The starting design was a 74-residue helical minibinder set against a helix and the flanking loops of demethylspheroidene O-methyltransferase from an unclassified Candidatus Hydrogenedentes. All structures and changes in binding described here were predicted, not measured.

Target sequence: MLDLAGGPGTYGITFQQQHPELHVTLFDRPEVVTIAREQVSEAGLSSRFSFIGGDCICDDLGNGYDLVFLSNIIHSFGTEENAGLMRRAYDALVPGGTLIIKDFILDNDRQGPAYGLMFALQMLVHTTAGNTYSFEEIQRWTDAAGFRQGESISLTPQTRLWIARK

Starting binder: QNRYYRKIGKFLLKILENGDEEDADELIDFVKKSGFGDDEIEMINKIVKKLKKGKLPPSRRREAKEILDFLMKF

In silico complex, binder last:
Amino acid sequence: MLDLAGGPGTYGITFQQQHPELHVTLFDRPEVVTIAREQVSEAGLSSRFSFIGGDCICDDLGNGYDLVFLSNIIHSFGTEENAGLMRRAYDALVPGGTLIIKDFILDNDRQGPAYGLMFALQMLVHTTAGNTYSFEEIQRWTDAAGFRQGESISLTPQTRLWIARK
Amino acid sequence: QNRYYRKIGKFLLKILENGDEEDADELIDFVKKSGFGDDEIEMINKIVKKLKKGKLPPSRRREAKEILDFLMKF
């Protein structure tokens, strides 16, 4: 499993705790990886993790993963960067591998949920290129990268998933 | 919580257009009294702070107005 832009490791740790045989590779910027190493060590999981410090837009992600997990990161980038990120995730996966994207994803008409619209506003005022995106916009990126069997899941207005297969 | 987003959109549009400190204070008071969680209140505070400074590029300003128009339809 690749925890791509995995932050302090919260999701990678949770996935590993639910699946004891799982190996997690956490990728983030070097300074974030330092924090993640500490969190993983405090959880007693250091033997189940690998770490890569780098830029997810341009640096080598590794390969051979059966799962790539992108959480709360696509809202930080514009359309072109996200399209490239999907191609990079595709290349990092084995055939039949899975991509999971979790974010404040919008309805296809881009008119809700209200929380996703508010978060887009926060991105517009605080970042140069960040936004929130609809399921259809995400699907266009993953389809263009070669993914198939895309599925949308809405858990709450604030927690939505796009799941696709290589 | 969705039931209050129409008013939030109306206040934010006024702040975006005029940068009025009174409108900003009134919005924050409304949000605090409306039962939003701390995370939502903090997000709105950060948006208000940036909009009062009034320096969005034209394309970002247009996108912001489009989002606010959708919020006001709730």

Residues numbered above 100 belong to the target, and all others named here to the binder. Binder helices 1 and 3 surrounded target Met118, with helix 3 continuing along Leu121, Gln122, Val125 and His126. Helix 4 covered Leu117, Leu121 and Leu124. Each trial made two replacements in the incumbent, the best design so far, so neither was tested alone.

## Trial 1

Ile44→Ser replaced a side chain resting on Met118, and Lys46→Tyr one that grazed Gln122 and His126. The pair greatly decreased predicted affinity and was discarded. The variant could not be placed reliably on the target, possibly because serine removed hydrophobic support for Met118.

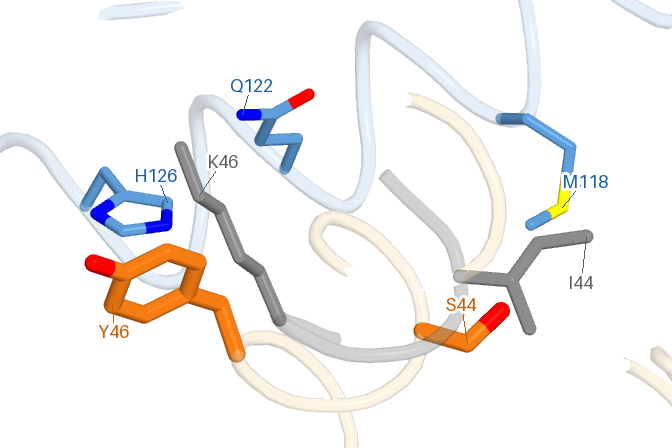
Ile44→Ser and Lys46→Tyr near Met118, Gln122 and His126, with old side chains gray, new ones orange and target residues blue. Dashes in these pictures mark polar contacts in a single prediction; the text follows the consensus of the predictions, so the two can differ.

## Trial 2

Glu40→Met altered a contact with Tyr115, while Arg60→Asp replaced an arginine that touched Leu124 and hydrogen-bonded to the backbone of Met123, Leu124, Thr127 and Gly130. In a word, the prediction was neutral, and the incumbent stayed. Asp60 kept only the Leu124 packing, and Glu63 lost its hydrogen bond to Asn131. Met40 added Met118, which may have offset these losses.

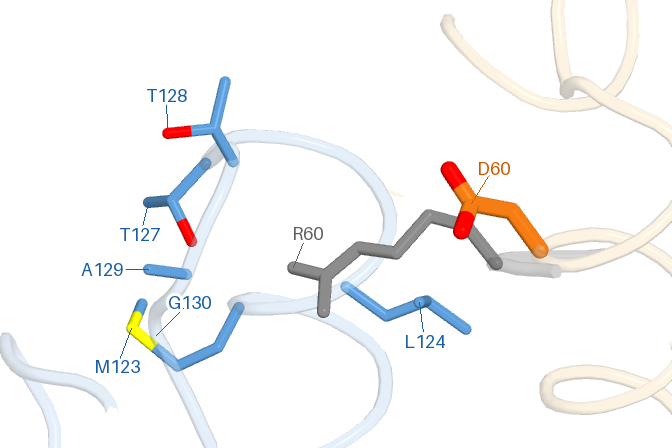
Arg60→Asp beside target Met123, Leu124, Thr127 and Gly130.

## Trial 3

Lys46→Ser and Lys50→Glu removed two lysines, the first skimming Gln122 and His126, the second lying against Val125 and His126. The variant was expected to bind more tightly and became the incumbent. Ser46 hydrogen-bonded to His126, and Glu50 retained both contacts. The new bond or the reduced positive charge near the histidine may have helped.

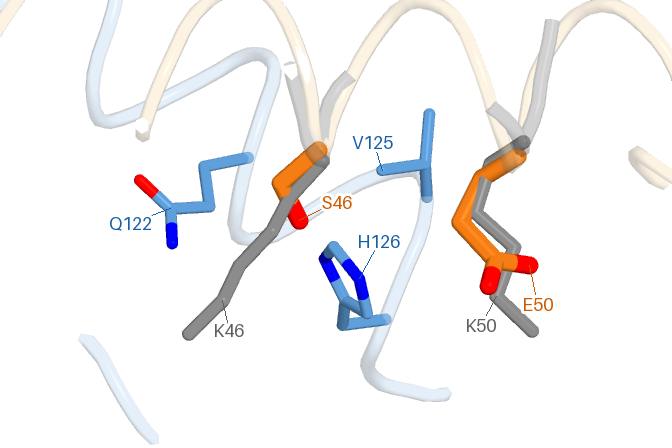
Lys46→Ser and Lys50→Glu beside target Gln122, Val125 and His126.

## Trial 4

Arg60→Phe replaced the arginine, then bonded to the Met123 and Thr127 backbone, and Phe70→Glu replaced a ring against Gln111. The modelled complex formed far less readily, and both were dropped. Phe60 touched Leu124 and Glu70 touched Gln111, but the backbone bonds and the Glu63–Asn131 bond disappeared. Phenylalanine's side chain cannot donate hydrogen bonds to carbonyls, which probably contributed.

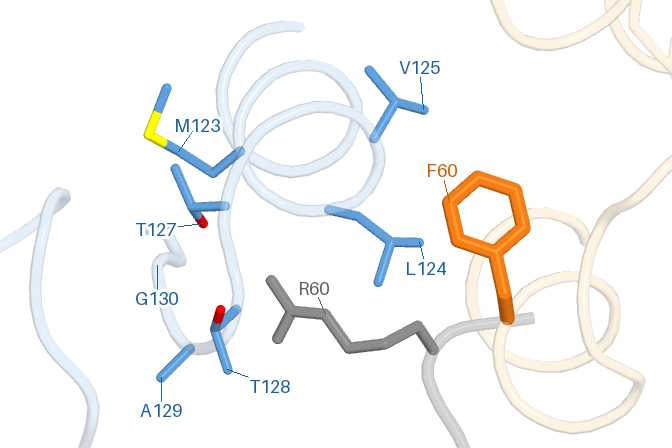
Arg60→Phe beside target Met123, Leu124 and Thr127.

## Trial 5

Asp39→Glu lengthened a residue with no lasting target contact, and Ile67→Thr shrank one touching Leu117, Ala120 and Leu121. The changes increased predicted affinity and were kept. Glu39 brushed Tyr115, and Thr67 held both leucines but not Ala120. The Leu12–Met118 contact and Glu63–Asn131 bond were also lost, so the contacts did not explain the gain.

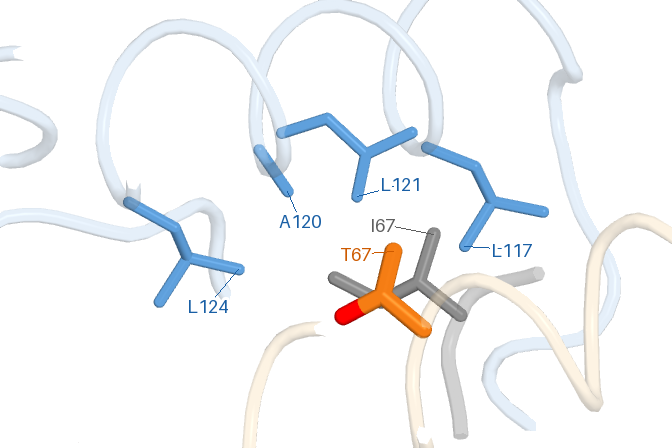
Ile67→Thr among target Leu117, Ala120, Leu121 and Leu124.

## Trial 6

Phe70→Leu and Phe74→Trp changed two rings that shared Gln111 and Leu117 and also touched Arg110 and Ala114, respectively. The computed effect was neutral, and neither was adopted. Leu70 gave up Gln111, while Trp74 left Leu117, reached Pro113 and bonded to the Gln111 backbone. Leu12 regained Met118, and gains plausibly balanced losses.

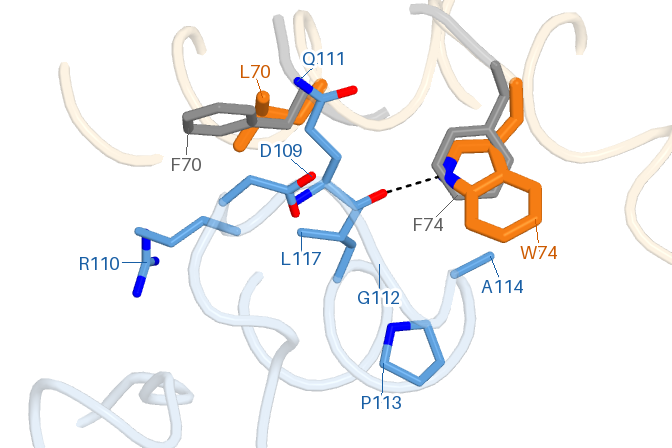
Phe70→Leu and Phe74→Trp near target Arg110, Gln111, Pro113, Ala114 and Leu117.

## Trial 7

Ile47→Val shortened a side chain on Leu121 and Gln122, and Glu50→Lys reversed the charge against Val125 and His126. The variant was expected to bind more weakly and was set aside. Both positions kept their partners, and Val47 added Val125. Looser packing or the restored positive charge may have been responsible.

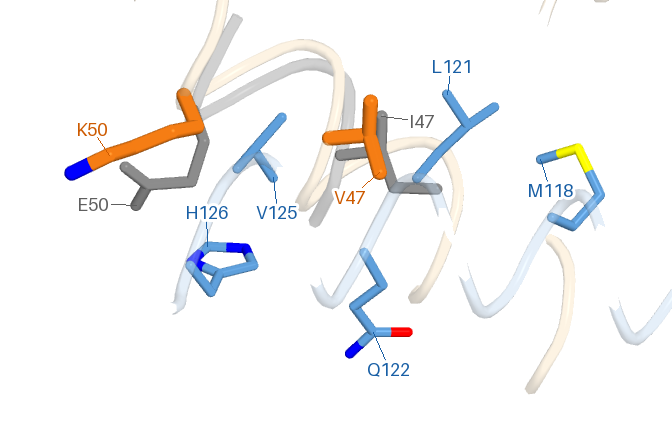
Ile47→Val and Glu50→Lys along target Leu121, Gln122, Val125 and His126.

## Trial 8

Glu50→Asn changed the residue on Val125 and His126, and Phe74→Tyr the ring on Gln111, Ala114 and Leu117. The complex was predicted to form less readily, so the incumbent stood. Tyr74 bonded to the Gln111 and Ala114 backbone, and Glu63 again to Asn131. However, Asn50 lost His126 and Tyr74 lost Leu117, suggesting that the added hydrogen bonds did not repay the lost packing.

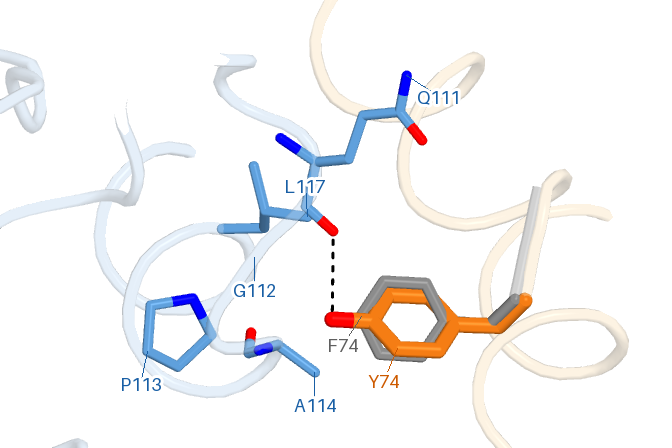
Phe74→Tyr beside target Gln111, Ala114 and Leu117.

## Trial 9

Glu40→Leu replaced an acid against Tyr115, and Leu68→Ile reshaped a contact with Leu121. In a word, the prediction was better, and both were carried forward. Leu40 lay against Met118 instead, while Ile68 stayed on Leu121. Additional nonpolar cover for the methionine was a likely benefit.

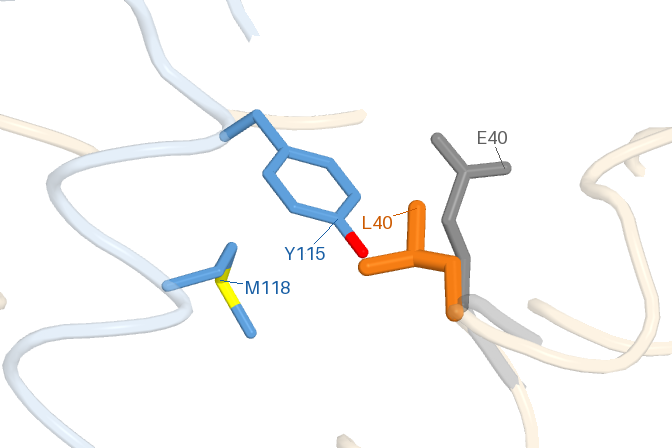
Glu40→Leu beside target Tyr115 and Met118.

## Trial 10

Leu12→Val trimmed a residue in marginal contact with Met118 and Leu121. Arg60→Tyr replaced the arginine that touched Leu124 and Ala129 and bonded to Met123, Thr127 and Gly130. Together they sharply decreased predicted affinity and were rejected. No dependable binding arrangement emerged, so loss of the arginine's bonds was only a possible cause.

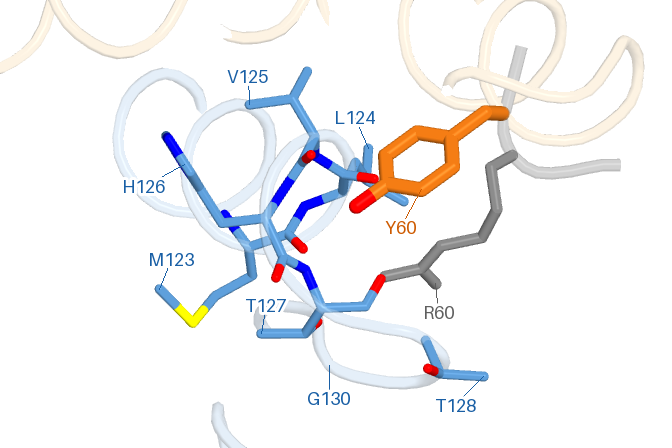
Arg60→Tyr, laid onto the earlier design's pose, near target Met123, Leu124, Thr127 and Gly130.

## Trial 11

Tyr5→Trp and Ile44→Trp enlarged two residues on Met118, the first also touching Ala114. Weaker binding was expected of this variant, and it was not kept. Both tryptophans preserved those contacts, but Ile8 and Leu71 lost Met118, and Met43 lost Tyr115. The bulky rings probably crowded their neighbours away from the target.

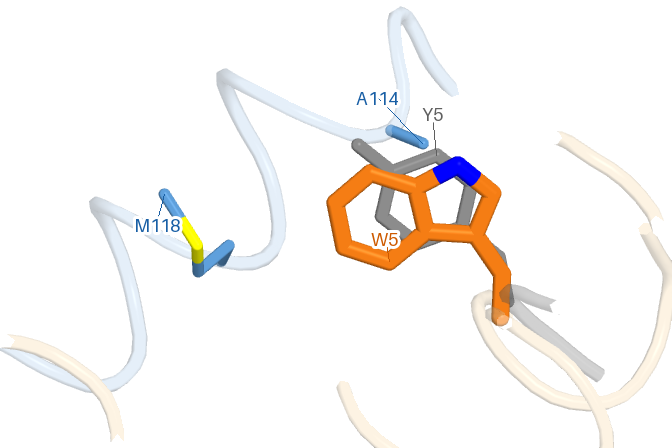
Tyr5→Trp beside target Ala114 and Met118.

## Trial 12

Glu50→Trp placed a ring at the Val125 and His126 contact, and Leu71→Val shortened a residue on Leu117 and Met118. The modelled complex formed much less readily, leaving the incumbent unchanged. Both kept their partners, Trp50 bonded to His126, and Leu12 regained Met118. These contacts offered no explanation, although the lost charge or valine's shorter reach may have mattered.

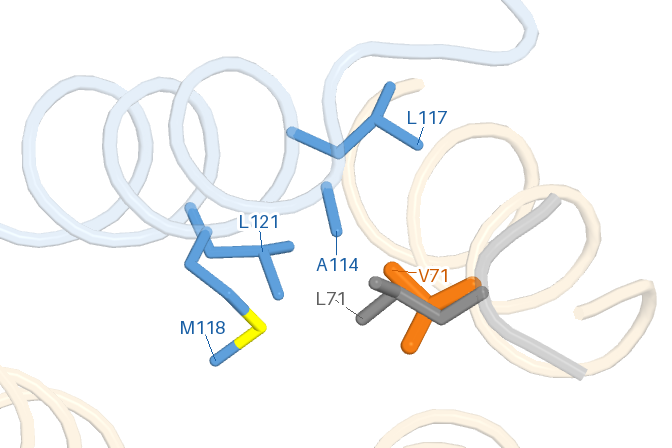
Leu71→Val among target Ala114, Leu117, Met118 and Leu121.

## Trial 13

Phe70→Tyr modified the ring on Arg110, Gln111 and Leu117, and Phe74→Arg replaced the one on Ala114 and Leu117. They left predicted affinity essentially unaltered and were not retained. Tyr70 kept all its partners, while Arg74 exchanged Leu117 for a bond to the Gln111 backbone, apparently an even trade.

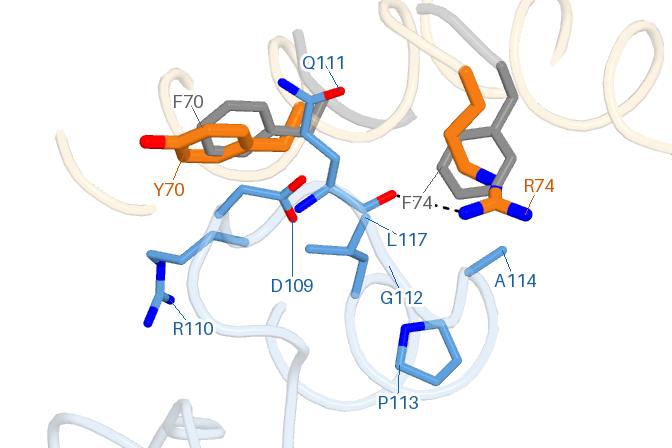
Phe70→Tyr and Phe74→Arg near target Arg110, Gln111, Ala114 and Leu117.

## Trial 14

Ile47→Ser removed bulk from Leu121 and Gln122, while Ala64→Phe added it where alanine scarcely reached Leu121 and Leu124. The computed verdict was far worse, and the pair was dropped. Phe64 pressed against Leu121, Leu124 and Val125, but Ser47 made only glancing contacts and Met43 lost Tyr115. The ring may have disturbed the fit or failed to make up for the isoleucine.

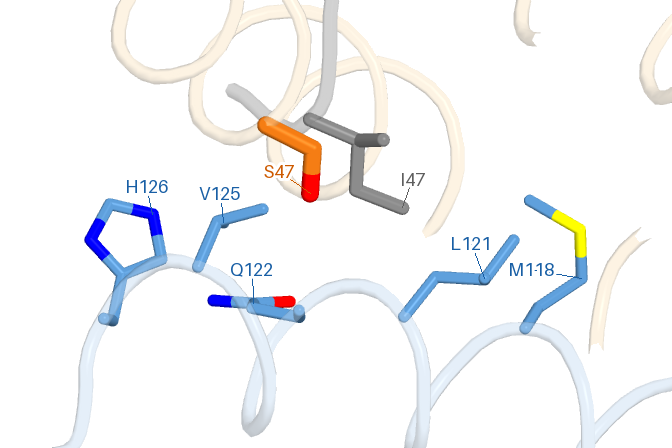
Ile47→Ser facing target Leu121, Gln122, Val125 and His126.

## Trial 15

Glu39→Lys reversed a charge at the edge of Tyr115, and Thr67→Ser removed a methyl group from the residue on Leu117 and Leu121. The variant was expected to bind far more weakly and was discarded. Lys39 had no persistent partner, Ser67 lost Leu117, and Tyr5 lost Met118. Serine may have been too small to span both leucines.

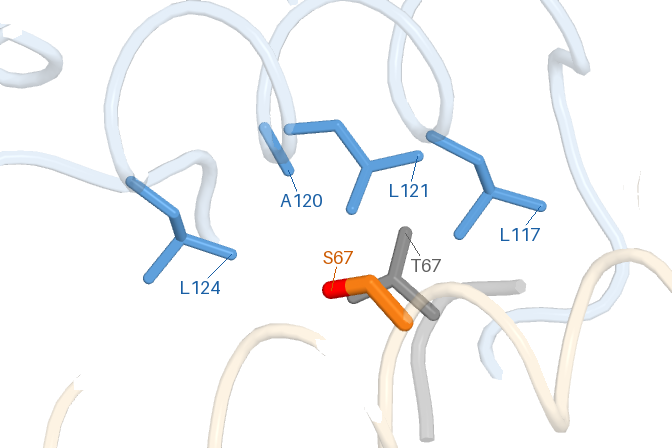
Thr67→Ser among target Leu117, Ala120, Leu121 and Leu124.

## Trial 16

Arg60→Leu replaced the hydrogen-bond donor to Met123, Thr127 and Gly130, and Phe74→Asn the ring on Ala114 and Leu117. The complex was predicted to form far less readily, and the incumbent remained. Leu60 merely grazed Leu124, and Asn74 only bonded to the Gln111 backbone. Although Leu12 regained Met118, both ends of the interface had probably loosened.

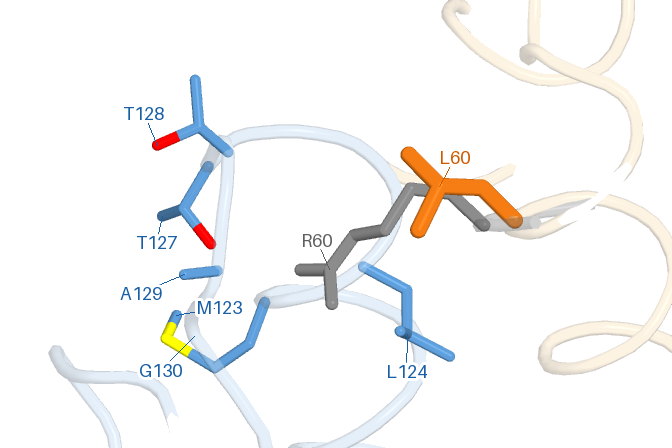
Arg60→Leu beside target Met123, Leu124, Thr127 and Gly130.

## Trial 17

Glu63→Gln neutralized a residue on Leu124, and Phe70→Ala removed the ring against Arg110, Gln111 and Leu117. The pair increased predicted affinity and was adopted. Gln63 stayed on Leu124, and Ala70 kept Gln111 and Leu117. No new contact at either position explained the gain, though a neutral amide may be easier to bury against leucine than an acid.

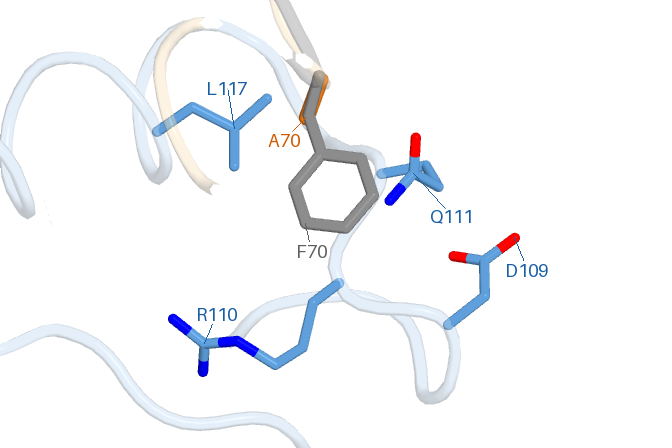
Phe70→Ala near target Asp109, Arg110, Gln111 and Leu117.

## The resulting design

The best design came from trial 17 and was predicted to bind far better than the start. It carried Asp39→Glu, Glu40→Leu, Lys46→Ser, Lys50→Glu, Glu63→Gln, Ile67→Thr, Leu68→Ile and Phe70→Ala, and its interface was modelled with confidence.

Final binder: QNRYYRKIGKFLLKILENGDEEDADELIDFVKKSGFGDELIEMINSIVKELKKGKLPPSRRRQAKETIDALMKF

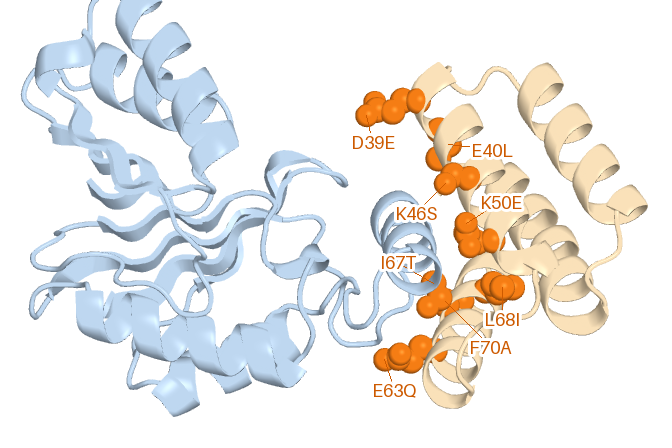
The final complex, with the target pale blue, the binder pale orange and side chains that differ from the start as orange spheres.

With the caveat that all replacements were paired, the predictions favored close nonpolar cover of the target helix. Binder Ile8, Leu40, Met43, Ile44 and Leu71 enclosed Met118, Ile47 and Ile68 met Leu121, and Leu51 and Leu56 covered Val125. Threonine at position 67 sufficed to span Leu117 and Leu121.

Around this core, the predictions favored Ser46 and Glu50 beside target His126, neutral Gln63 against Leu124, and Arg60 bonding to the backbone where the target helix ends. Of the variants lacking that arginine, only the one pairing Asp60 with Met40 held level. Position 70 needed no ring, and position 74 tolerated tryptophan or arginine.

The predictions argued against shrinking binder positions 44, 47 or 71, serine at 67, paired tryptophans around Met118, and aromatic or aliphatic residues at 60. An extra hydrogen bond at the rim was not in itself a sign of tighter predicted binding.